# Reading an Antibody Interface on Small Archaeal Modifier Protein 2

C20 is the only cysteine in small archaeal modifier protein 2, the target here. It sits in a strand beside S18, V19 and L21; the loop residues P22 and D23 follow, and the chain's first residue, M1, belongs to the same site. Such a surface offers a binder greasy side chains, exposed backbone and a few charges.

The binder is an antibody Fv. Its residues carry the prefix H: (heavy chain) or L: (light chain); residues without a prefix belong to the target. Numbering simply runs along each chain. All structures and outcomes here are computed, not measured, and the predictions may be mistaken.

Target sequence: MAVVEATLVKGKEETRKSVCLPDGATYYDLLDALQVNSETVMVLRDGQPVPEDDRIGPGSIRILQVVSSG

Starting binder, VH and VL: VH: EVQLVESGGGLVKPGGSLKLSCAASGFTSDTYWMSWVRQTPEKRLEWVAMIYDEGDEKYYPDSVKGRFTISRDNAKNTLYLQMSSLRSEDTAMYYCARGEGSSPDHYWGQGTLVTVSS VL: DIQMTQSPASQSASLGESVTITCLASQTVLYQLAWYQQKPGKSPQLLIYAADRPADGVPSRFSGSGSGTKFSFKISSLQAEDFVSYYCQQLLIIPFTFGGGTKLEIK

Structure prediction before any mutation:
């Protein structure tokens, strides 16, 4: 088990969350724990987009709400 | 044999400070965390601090954030809780706990009593 | 913070009966739920972790179930030593909040 910190960003609002997940958890698992629809966000690690099915790695996690244009 | 032994509790006036210690022994894994959990006179259990093994990352609920500081000395296998600006609602039995496997509160000490009273 | 609503707060039962204790989480905690037993004057002791996994040495009469927001803890065939207090704790989102506890009393 490891603690994962993530910042949820909605426009100008930022909310910090700390989630305890099993070793080997993915960014999908993090989004599920936070009740976030994976299709509505972009996950950044140290400012860089990461695939949501990647295992969570070290670094700062930001979860940005993506504006749908469609 | 796994043991956690708390010490440092006592009677303190509101606004005062107190430092708790938890001596740990018998642990063989380095992938774990340690925490402080308190039990109020009404028997409610409240998680109040955690430190993660490798990052020295520290976590607190809003009720104690800014007033309590968890720390540890790995060479001594000792966990600390520095408490300041104590309030009457901080009166509780303070337990040291250590995680293992999939549970952060797997092992518990016997507790040390903190009473905050005028 | 995730609120854990534990029920009942107290329960009377007789030796040999079965009881079920419930915890409801204010949002999903997946399977990240533990159950503790606390005897008077002692610290809590882990019985069940990950919702349904017994800790080492826990008698088979203790069991847990559930996922998401609703969890149950069952004691079958109650023994005299079982009439103590029980707590749940969610272990997904910090702060790791506890239920309010259930005191089990002999009838």
């Amino acid at each position: 088990m490891a603690v994962v910190e993530a910042t949820l960003v909605k426009g100008k609002e930022e909310t910090r969350k700390s989630v305890c997940l099993p070793d080997g958890a993915t960014y999908y698992d993090l989004l599920d724990a936070l009740q976030v629809n994976s299709e509505t966000v972009m996950v950044l690690r140290d400012g860089q987009p990461v695939p949501e099915d990647d295992r969570i790695g070290p670094g700062s996690i930001r979860i940005l709400q993506v504006v749908s244009s469609g | 044999e796994v043991q956690l032994v708390e010490s440092g509790g006592g009677l303190v006036k509101p606004g005062g400070s107190l430092k708790l210690s938890c001596a740990a022994s018998g642990f063989t894994s380095d992938t774990y965390w340690m925490s402080w959990v308190r039990q109020t006179p009404e028997k409610r259990l409240e998680w109040v601090a955690m430190i993660y093994d490798e990052g020295d990352e520290k976590y607190y609920p809003d009720s104690v954030k800014g007033r309590f500081t968890i720390s540890r000395d790995n060479a001594k296998n000792t966990l600390y809780l520095q408490m300041s600006s104590l309030r009457s609602e901080d009166t509780a039995m303070y337990y040291c706990a250590r995680g293992e496997g999939s549970s952060p509160d797997h092992y518990w000490g016997q507790g040390t009593l903190v009473t905050v009273s005028s | 913070d995730i609120q854990m609503t534990q029920s009942p707060a107290s329960q009377s039962a007789s030796l040999g009966e079965s009881v079920t204790i419930t915890c409801l989480a204010s949002q999903t905690v997946l399977y990240q739920l533990a159950w503790y037993q606390q005897k008077p004057g002692k610290s809590p002791q882990l019985l069940i972790y990950a919702a349904d996994r017994p800790a080492d040495g826990v008698p088979s009469r203790f069991s847990g179930s559930g996922s998401g927001t609703k969890f149950s803890f069952k004691i079958s065939s109650l023994q005299a030593e079982d009439f103590v207090s029980y707590y749940c704790q969610q272990l997904l989102i910090i702060p790791f909040t506890f239920g309010g506890g259930t005191k089990l009393e002999i009838k």

The starting binder is the first running best. The model settles on no reliable way for it to sit on the target, so its contacts cannot be read. Each step changes a few residues of the running best and asks how the new version compares.

## CDR-H1, CDR-L1 and the tips of the loops

What happens if the first loops of both chains change together, with H:W33S in CDR-H1 and L:T28N and L:L30E in CDR-L1?

The trio ranks lower than the running best, which stays as it was. Serine removes a large aromatic surface, asparagine keeps a small polar group, and glutamate puts a charge where leucine was greasy. Losing greasy surface may hurt, but with no dependable pose before or after, contacts cannot confirm it.

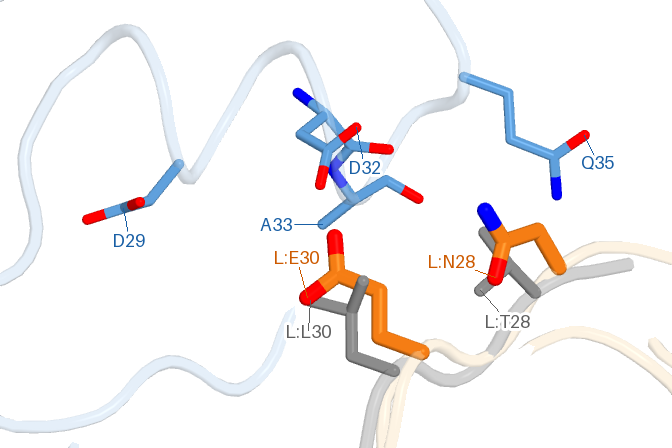
Close-up of L:T28N and L:L30E near target residues D29, D32, A33 and Q35, with old side chains gray, new ones orange and the target's residues blue. Throughout, dashed lines are the polar contacts of just the one model drawn; the text goes by what most predictions agree on, which may be fewer bonds.

Can the third loops do better with H:E100G in CDR-H3 and L:I94L in CDR-L3?

This pair is predicted to impair binding, and neither mutation is kept. Glycine deletes a charged side chain and frees the backbone, while leucine is only a reshaped isoleucine. Glycine's flexibility is a possible culprit, but the pose remains unsettled and the two changes cannot be separated.

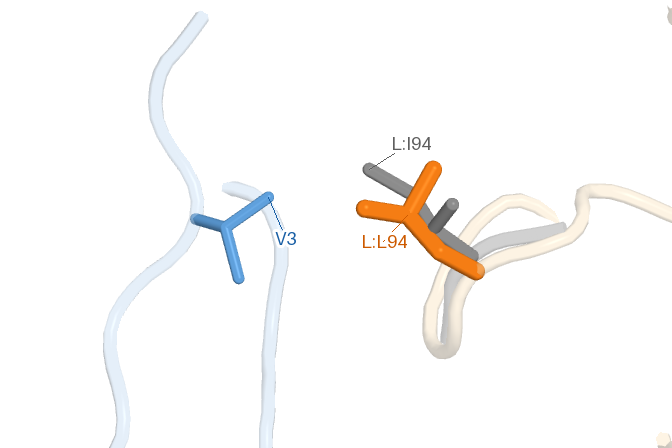
Close-up of L:I94L near target residue V3, with the old binder laid onto the new pose.

Would greasier side chains help in the first loops, using H:W33I, L:T28W and L:Q32V?

The modelled interaction gets weaker, so the running best is unchanged. Isoleucine is greasy but lacks tryptophan's broad aromatic face, tryptophan at L:28 is far bulkier than threonine, and valine gives up glutamine's polar group. Greasiness alone evidently does not rescue this combination; without a trustworthy pose, the cause stays open.

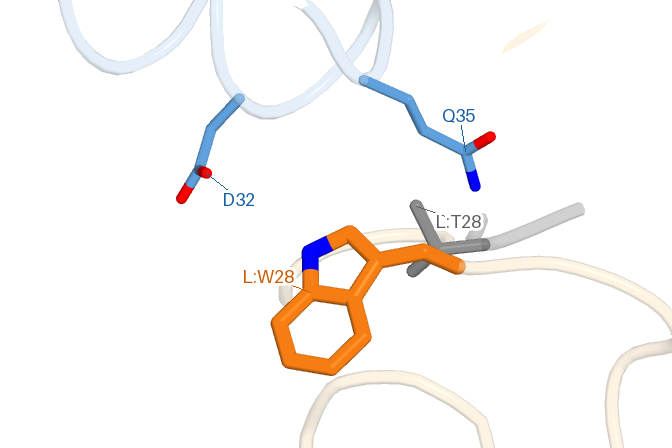
Close-up of L:T28W near target residues D32 and Q35.

What if two CDR-L3 residues roughly trade characters, L:L92F and L:F96L?

The swap scores below the running best and is dropped. It leaves the loop about as greasy as before but moves the aromatic ring from position 96 to position 92. The placement of bulk may therefore matter as well as its amount, though no settled contacts exist to test that idea.

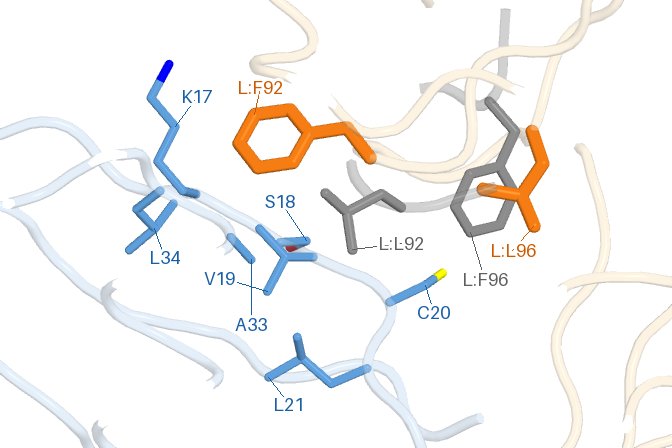
Close-up of L:L92F and L:F96L near target residues K17, S18, V19, C20, L21, A33 and L34.

## CDR-H2 beside CDR-L3

How does the binder respond to H:Y59M in CDR-H2 together with L:I93V and L:F96V in CDR-L3?

A predicted loss follows, and the running best stands. All three replacements are greasy, but two aromatic rings vanish and isoleucine is trimmed to valine. Reduced aromatic surface is a reasonable suspect, not a demonstrated one, since the model still finds no reliable pose.

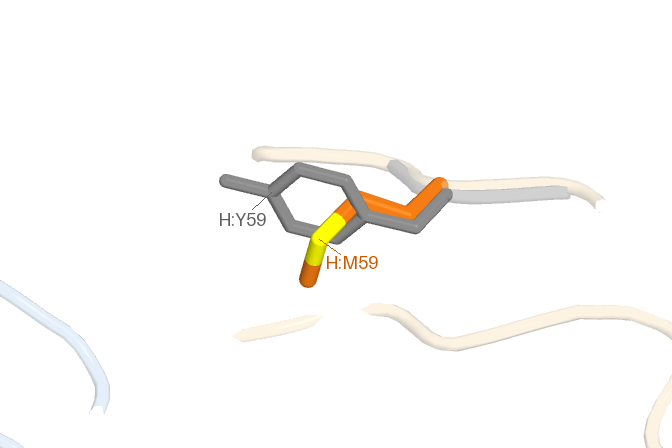
Close-up of H:Y59M, with the old binder laid onto the new pose and no target residue close enough to be drawn.

Can CDR-H2 become more polar, through H:Y52R and H:Y59N, while L:L92F enlarges CDR-L3?

No: the triple mutant ranks lower, and nothing is carried forward. Arginine brings positive charge and asparagine a small polar group, each replacing a tyrosine, while phenylalanine again takes the place of L:L92. Fewer aromatic rings on the heavy chain might contribute, but the unsettled pose gives no contact evidence.

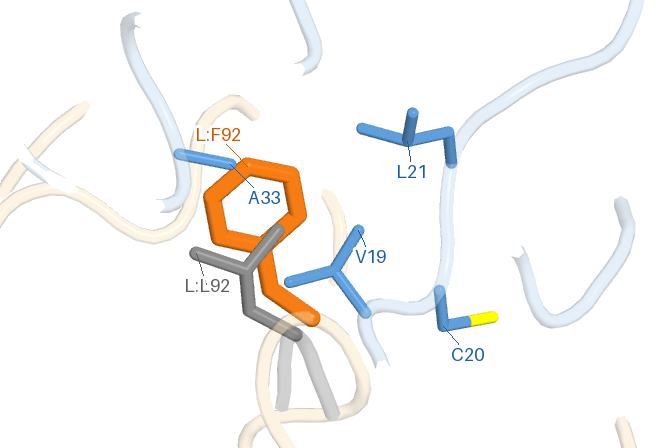
Close-up of L:L92F near target residues V19, C20, L21 and A33.

## CDR-H3, CDR-L1 and the cysteine strand

What do H:S102D in CDR-H3, L:T28Y in CDR-L1 and L:I94L in CDR-L3 do together?

They are predicted to improve binding by a large margin, and all three join the running best. A readable pose now appears. H:D102 lightly touches M1, L:Y28 lies against A33 and Q35, and L:L94 rests on V3 and S18 while its backbone hydrogen-bonds to that of S18. Tyrosine suits its spot plausibly because its ring can cover alanine while its hydroxyl tolerates polar surroundings. The credit belongs to the group: L:I94L also appeared in an earlier losing pair.

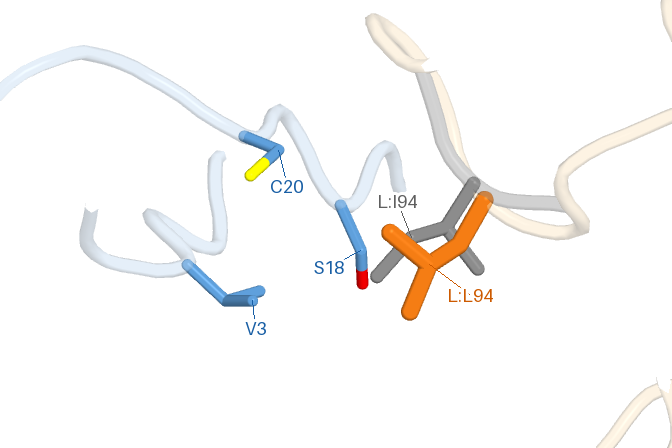
Close-up of L:I94L near target residues V3, S18 and C20.

What changes when residues at the edge of the interface are altered: H:T31D in CDR-H1, H:D53G in CDR-H2 and L:P54L in CDR-L2?

The new version ranks higher, and all three mutations are kept. None of these positions holds a lasting contact with the target, before or after. Instead, H:M50 now lies against M1 and H:D102 against P22. The benefit may be indirect, through a small shift in how the binder sits, but the contacts do not show which mutation matters.

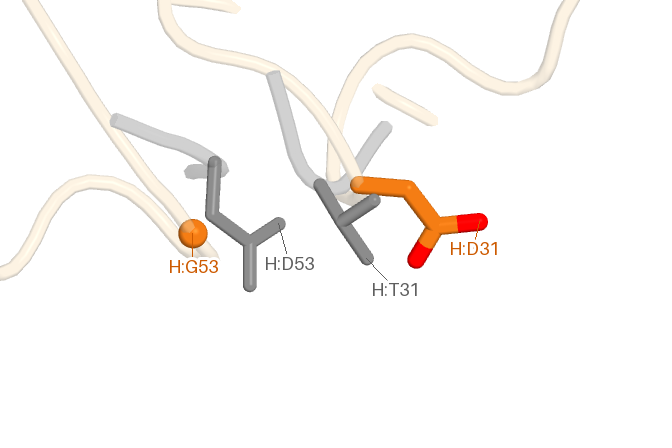
Close-up of H:T31D and H:D53G, with no target residue close enough to be drawn.

Is it useful to move a tyrosine, in effect, from CDR-L1 to CDR-L3 with L:Y31T and L:I93Y?

The pair scores below the running best, which is retained. L:Y31 had only grazed P22, and threonine loses even that. L:I93 had lightly touched S18, V19 and L34; tyrosine lies more firmly on V19 and L34 and hydrogen-bonds to the backbone of A33. L:L30 gains A33 and L:L94 gains V3, but L:Y28 gives up A33. On paper the gains outnumber the losses, so the contacts do not explain the result.

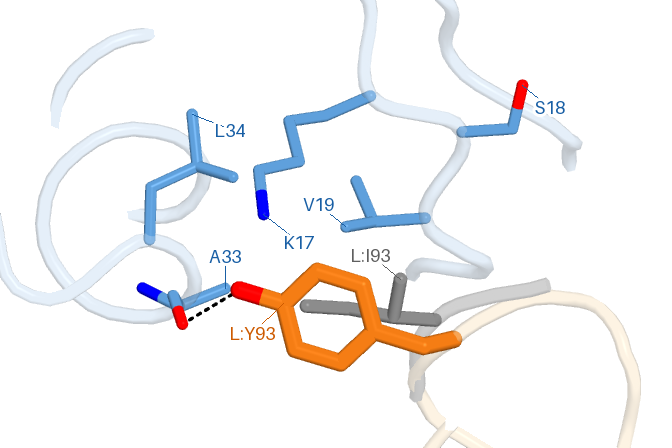
Close-up of L:I93Y near target residues K17, S18, V19, A33 and L34.

What if CDR-H3 gains a ring through H:G101F and CDR-L1 gains a charge through L:Q32E?

The modelled interaction gets much weaker, and both mutations are discarded. Phenylalanine does turn a faint touch on M1 into packing against M1 and C20. But L:Q32 had hydrogen-bonded to the backbone of C20, and glutamate makes no steady contact. H:M50 and H:P104 also lose M1, and H:D102 loses P22. The bulky ring may crowd out its neighbours, though the charge at L:32 could share the blame.

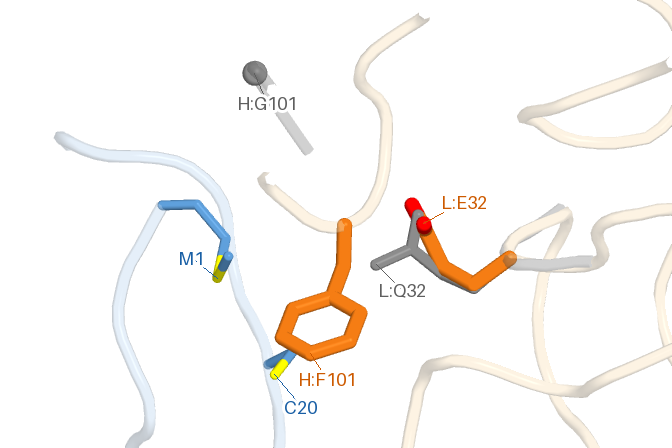
Close-up of H:G101F and L:Q32E near target residues M1 and C20, with the old binder laid onto the new pose.

## The M1 and V3 side of the site

Can CDR-H2 be reshaped with H:M50I and H:E57Y while L:I93D charges CDR-L3?

This is a large predicted loss, so the running best holds. H:M50 leaned on M1, but isoleucine does not reach it; H:E57 brushed V3, but tyrosine does not. L:D93 keeps only a faint touch on S18, losing V19 and L34, perhaps because a charge suits greasy neighbours poorly. Elsewhere H:Y59 leaves V3, and L:L94 loses both its packing and its backbone bond at S18. New contacts from H:Y52 to V3, and from L:Y28 and L:L30 to D32, do not make up the difference.

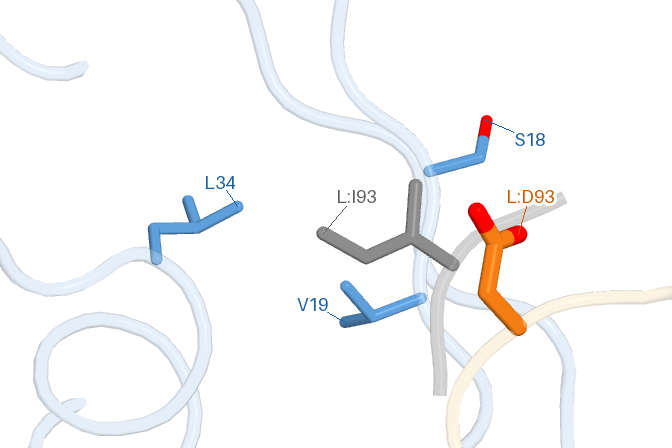
Close-up of L:I93D near target residues S18, V19 and L34.

What follows from H:W33R in CDR-H1, L:Y28T in CDR-L1 and L:F96P in CDR-L3?

The result ranks far lower, and the model no longer finds a dependable pose. Before, H:W33 covered M1 and V3 and hydrogen-bonded to the backbone of M1, L:Y28 lay on A33 and Q35, and L:F96 sat against C20. All three mutations remove aromatic rings, and that shared loss is a likely reason, although their separate effects are unknown.

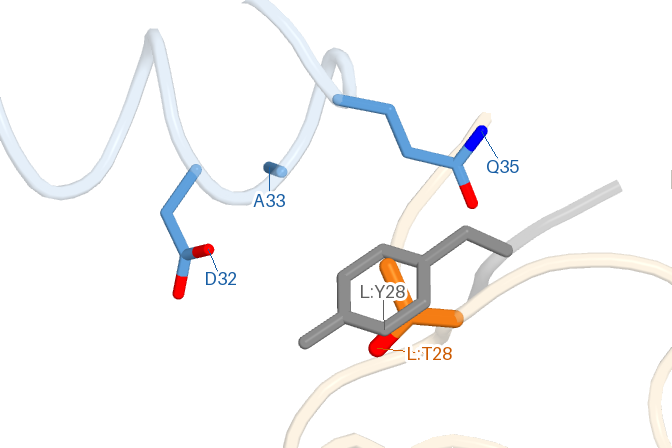
Close-up of L:Y28T near target residues D32, A33 and Q35.

## The light chain along V19 to P22

Do two conservative-looking changes, L:Y31W in CDR-L1 and L:L92I in CDR-L3, preserve the interface?

They are predicted to impair binding badly, and neither survives. Yet tryptophan still grazes P22, and isoleucine still packs against V19 and A33 and shares a backbone hydrogen bond with C20, just as leucine did. L:Y28 does lose A33, while L:L30 picks it up and L:L94 gains V3. Those trades look too modest for so large a drop, which remains unexplained.

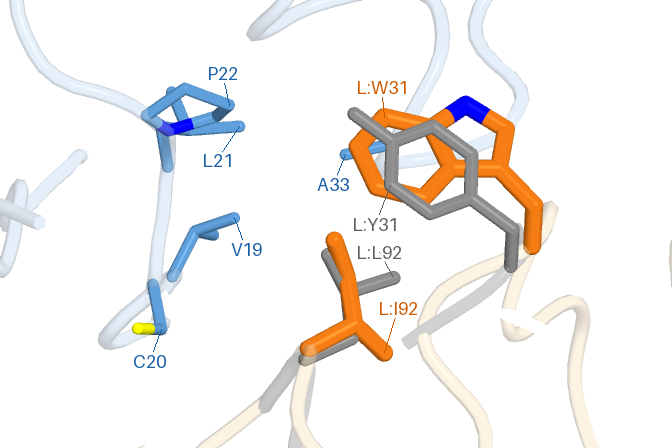
Close-up of L:Y31W and L:L92I near target residues V19, C20, L21, P22 and A33.

How much does the site depend on side-chain size, judged by H:P104G, L:Y28T and L:Q32S?

The smaller set scores far below the running best and is rejected. H:G104 loses proline's packing on M1, and L:S32 loses glutamine's hydrogen bond to the backbone of C20. L:T28 lets go of A33 but stays against Q35, with its own backbone now hydrogen-bonding there. H:D102 also leaves P22, while L:L30 gains A33. Less side chain probably means less contact surface, but the three cuts cannot be ranked.

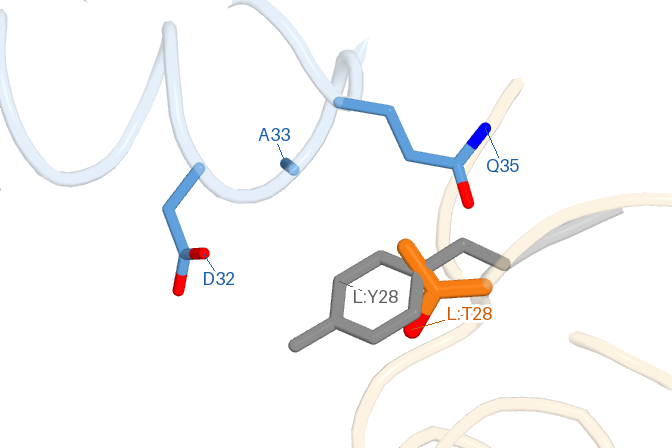
Close-up of L:Y28T near target residues D32, A33 and Q35.

What if H:Y59G, H:D102I and L:L92V alter three contact residues at once?

Another large predicted loss results, and the reliable pose disappears. H:Y59 had covered V3, H:D102 had rested on P22, and L:L92 had packed against V19 and A33 while pairing its backbone with C20. Glycine has no side chain to cover V3, which may contribute, but the combination hides each mutation's share.

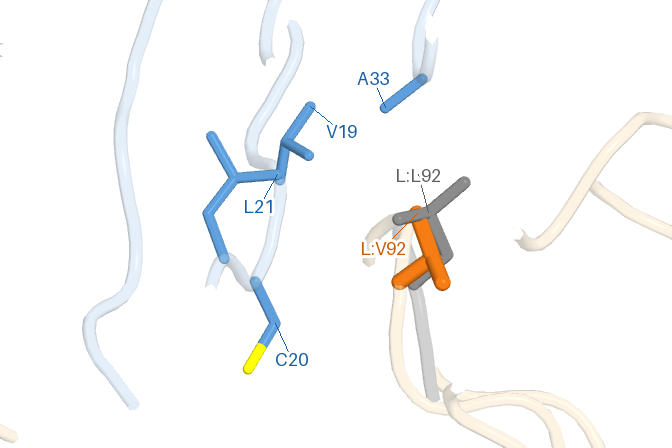
Close-up of L:L92V near target residues V19, C20, L21 and A33.

Can L:Q32 in CDR-L1 give up its polar group, as L:Q32M, alongside H:D105L in CDR-H3?

Yes, in the predictions: the pair ranks higher, and both mutations enter the running best. Methionine forfeits the hydrogen bond to the backbone of C20 but packs against P22, a fitting match between two greasy side chains. H:105 has no steady target contact as either residue, so any contribution from it is not visible.

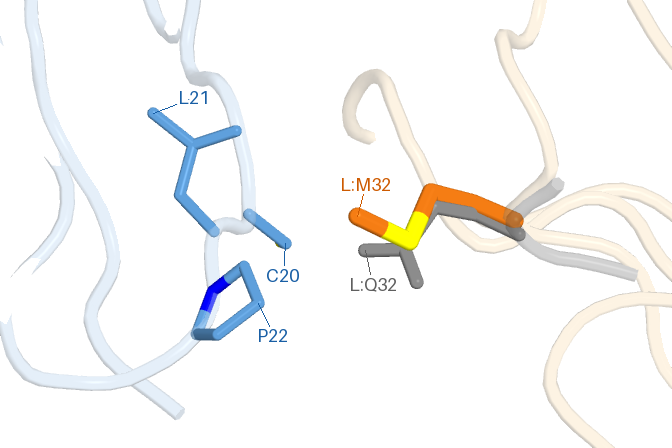
Close-up of L:Q32M near target residues C20, L21 and P22.

Does a charge help on the heavy chain, with H:Y59R in CDR-H2, H:G99S in CDR-H3 and L:L91G in CDR-L3?

The outcome is roughly level, so the running best is left alone. Arginine keeps tyrosine's packing on V3 and adds a salt bridge with E5, as opposite charges allow. H:99 makes no steady contact either way, and L:91 only grazes C20 before and after. The extra salt bridge brings no clear predicted gain in this company.

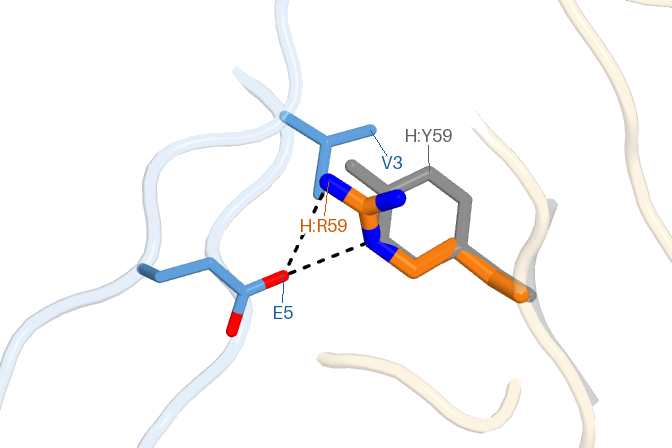
Close-up of H:Y59R near target residues V3 and E5.

The overall best is therefore the version that took in H:D105L and L:Q32M, on top of the two earlier sets of kept mutations. It ranks far above the starting binder.

Final binder, VH and VL: VH: EVQLVESGGGLVKPGGSLKLSCAASGFTSDDYWMSWVRQTPEKRLEWVAMIYGEGDEKYYPDSVKGRFTISRDNAKNTLYLQMSSLRSEDTAMYYCARGEGDSPLHYWGQGTLVTVSS VL: DIQMTQSPASQSASLGESVTITCLASQYVLYMLAWYQQKPGKSPQLLIYAADRLADGVPSRFSGSGSGTKFSFKISSLQAEDFVSYYCQQLLILPFTFGGGTKLEIK

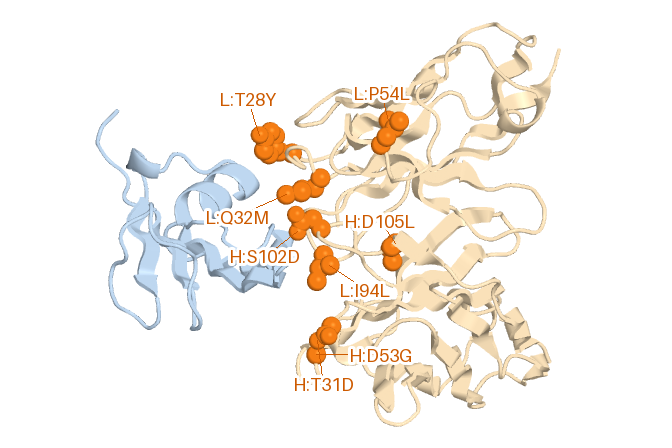
The whole final complex, with the target pale blue, the binder pale orange and the side chains that differ from the start shown as orange spheres.

## What this target wants from a binder

The predictions favor a greasy, partly aromatic heavy-chain surface over M1 and V3. H:W33, H:M50, H:Y59 and H:P104 supply it, and every set that replaced H:W33, H:M50 or H:P104 ranks lower. H:59 is more forgiving: arginine holds level, whereas methionine, asparagine and glycine all sit in losing sets.

Along the strand, L:L92 and L:L94 pair their backbones with C20 and S18, while L:I93 covers V19 and L:F96 covers C20. Leucine at L:92 and phenylalanine at L:96 are the safest choices on this evidence. At L:93, valine, tyrosine and aspartate all appear in losing sets.

At the edges, tyrosine at L:28 suits A33 and Q35, methionine at L:32 suits P22, and aspartate at H:102 rests on P22 and hydrogen-bonds to the backbone of M1. The predictions advise against a charge at L:32 or L:93, bulk at H:101, and shrinking several contact residues together. Since every step mixed mutations, these are leads to test one at a time, not settled rules.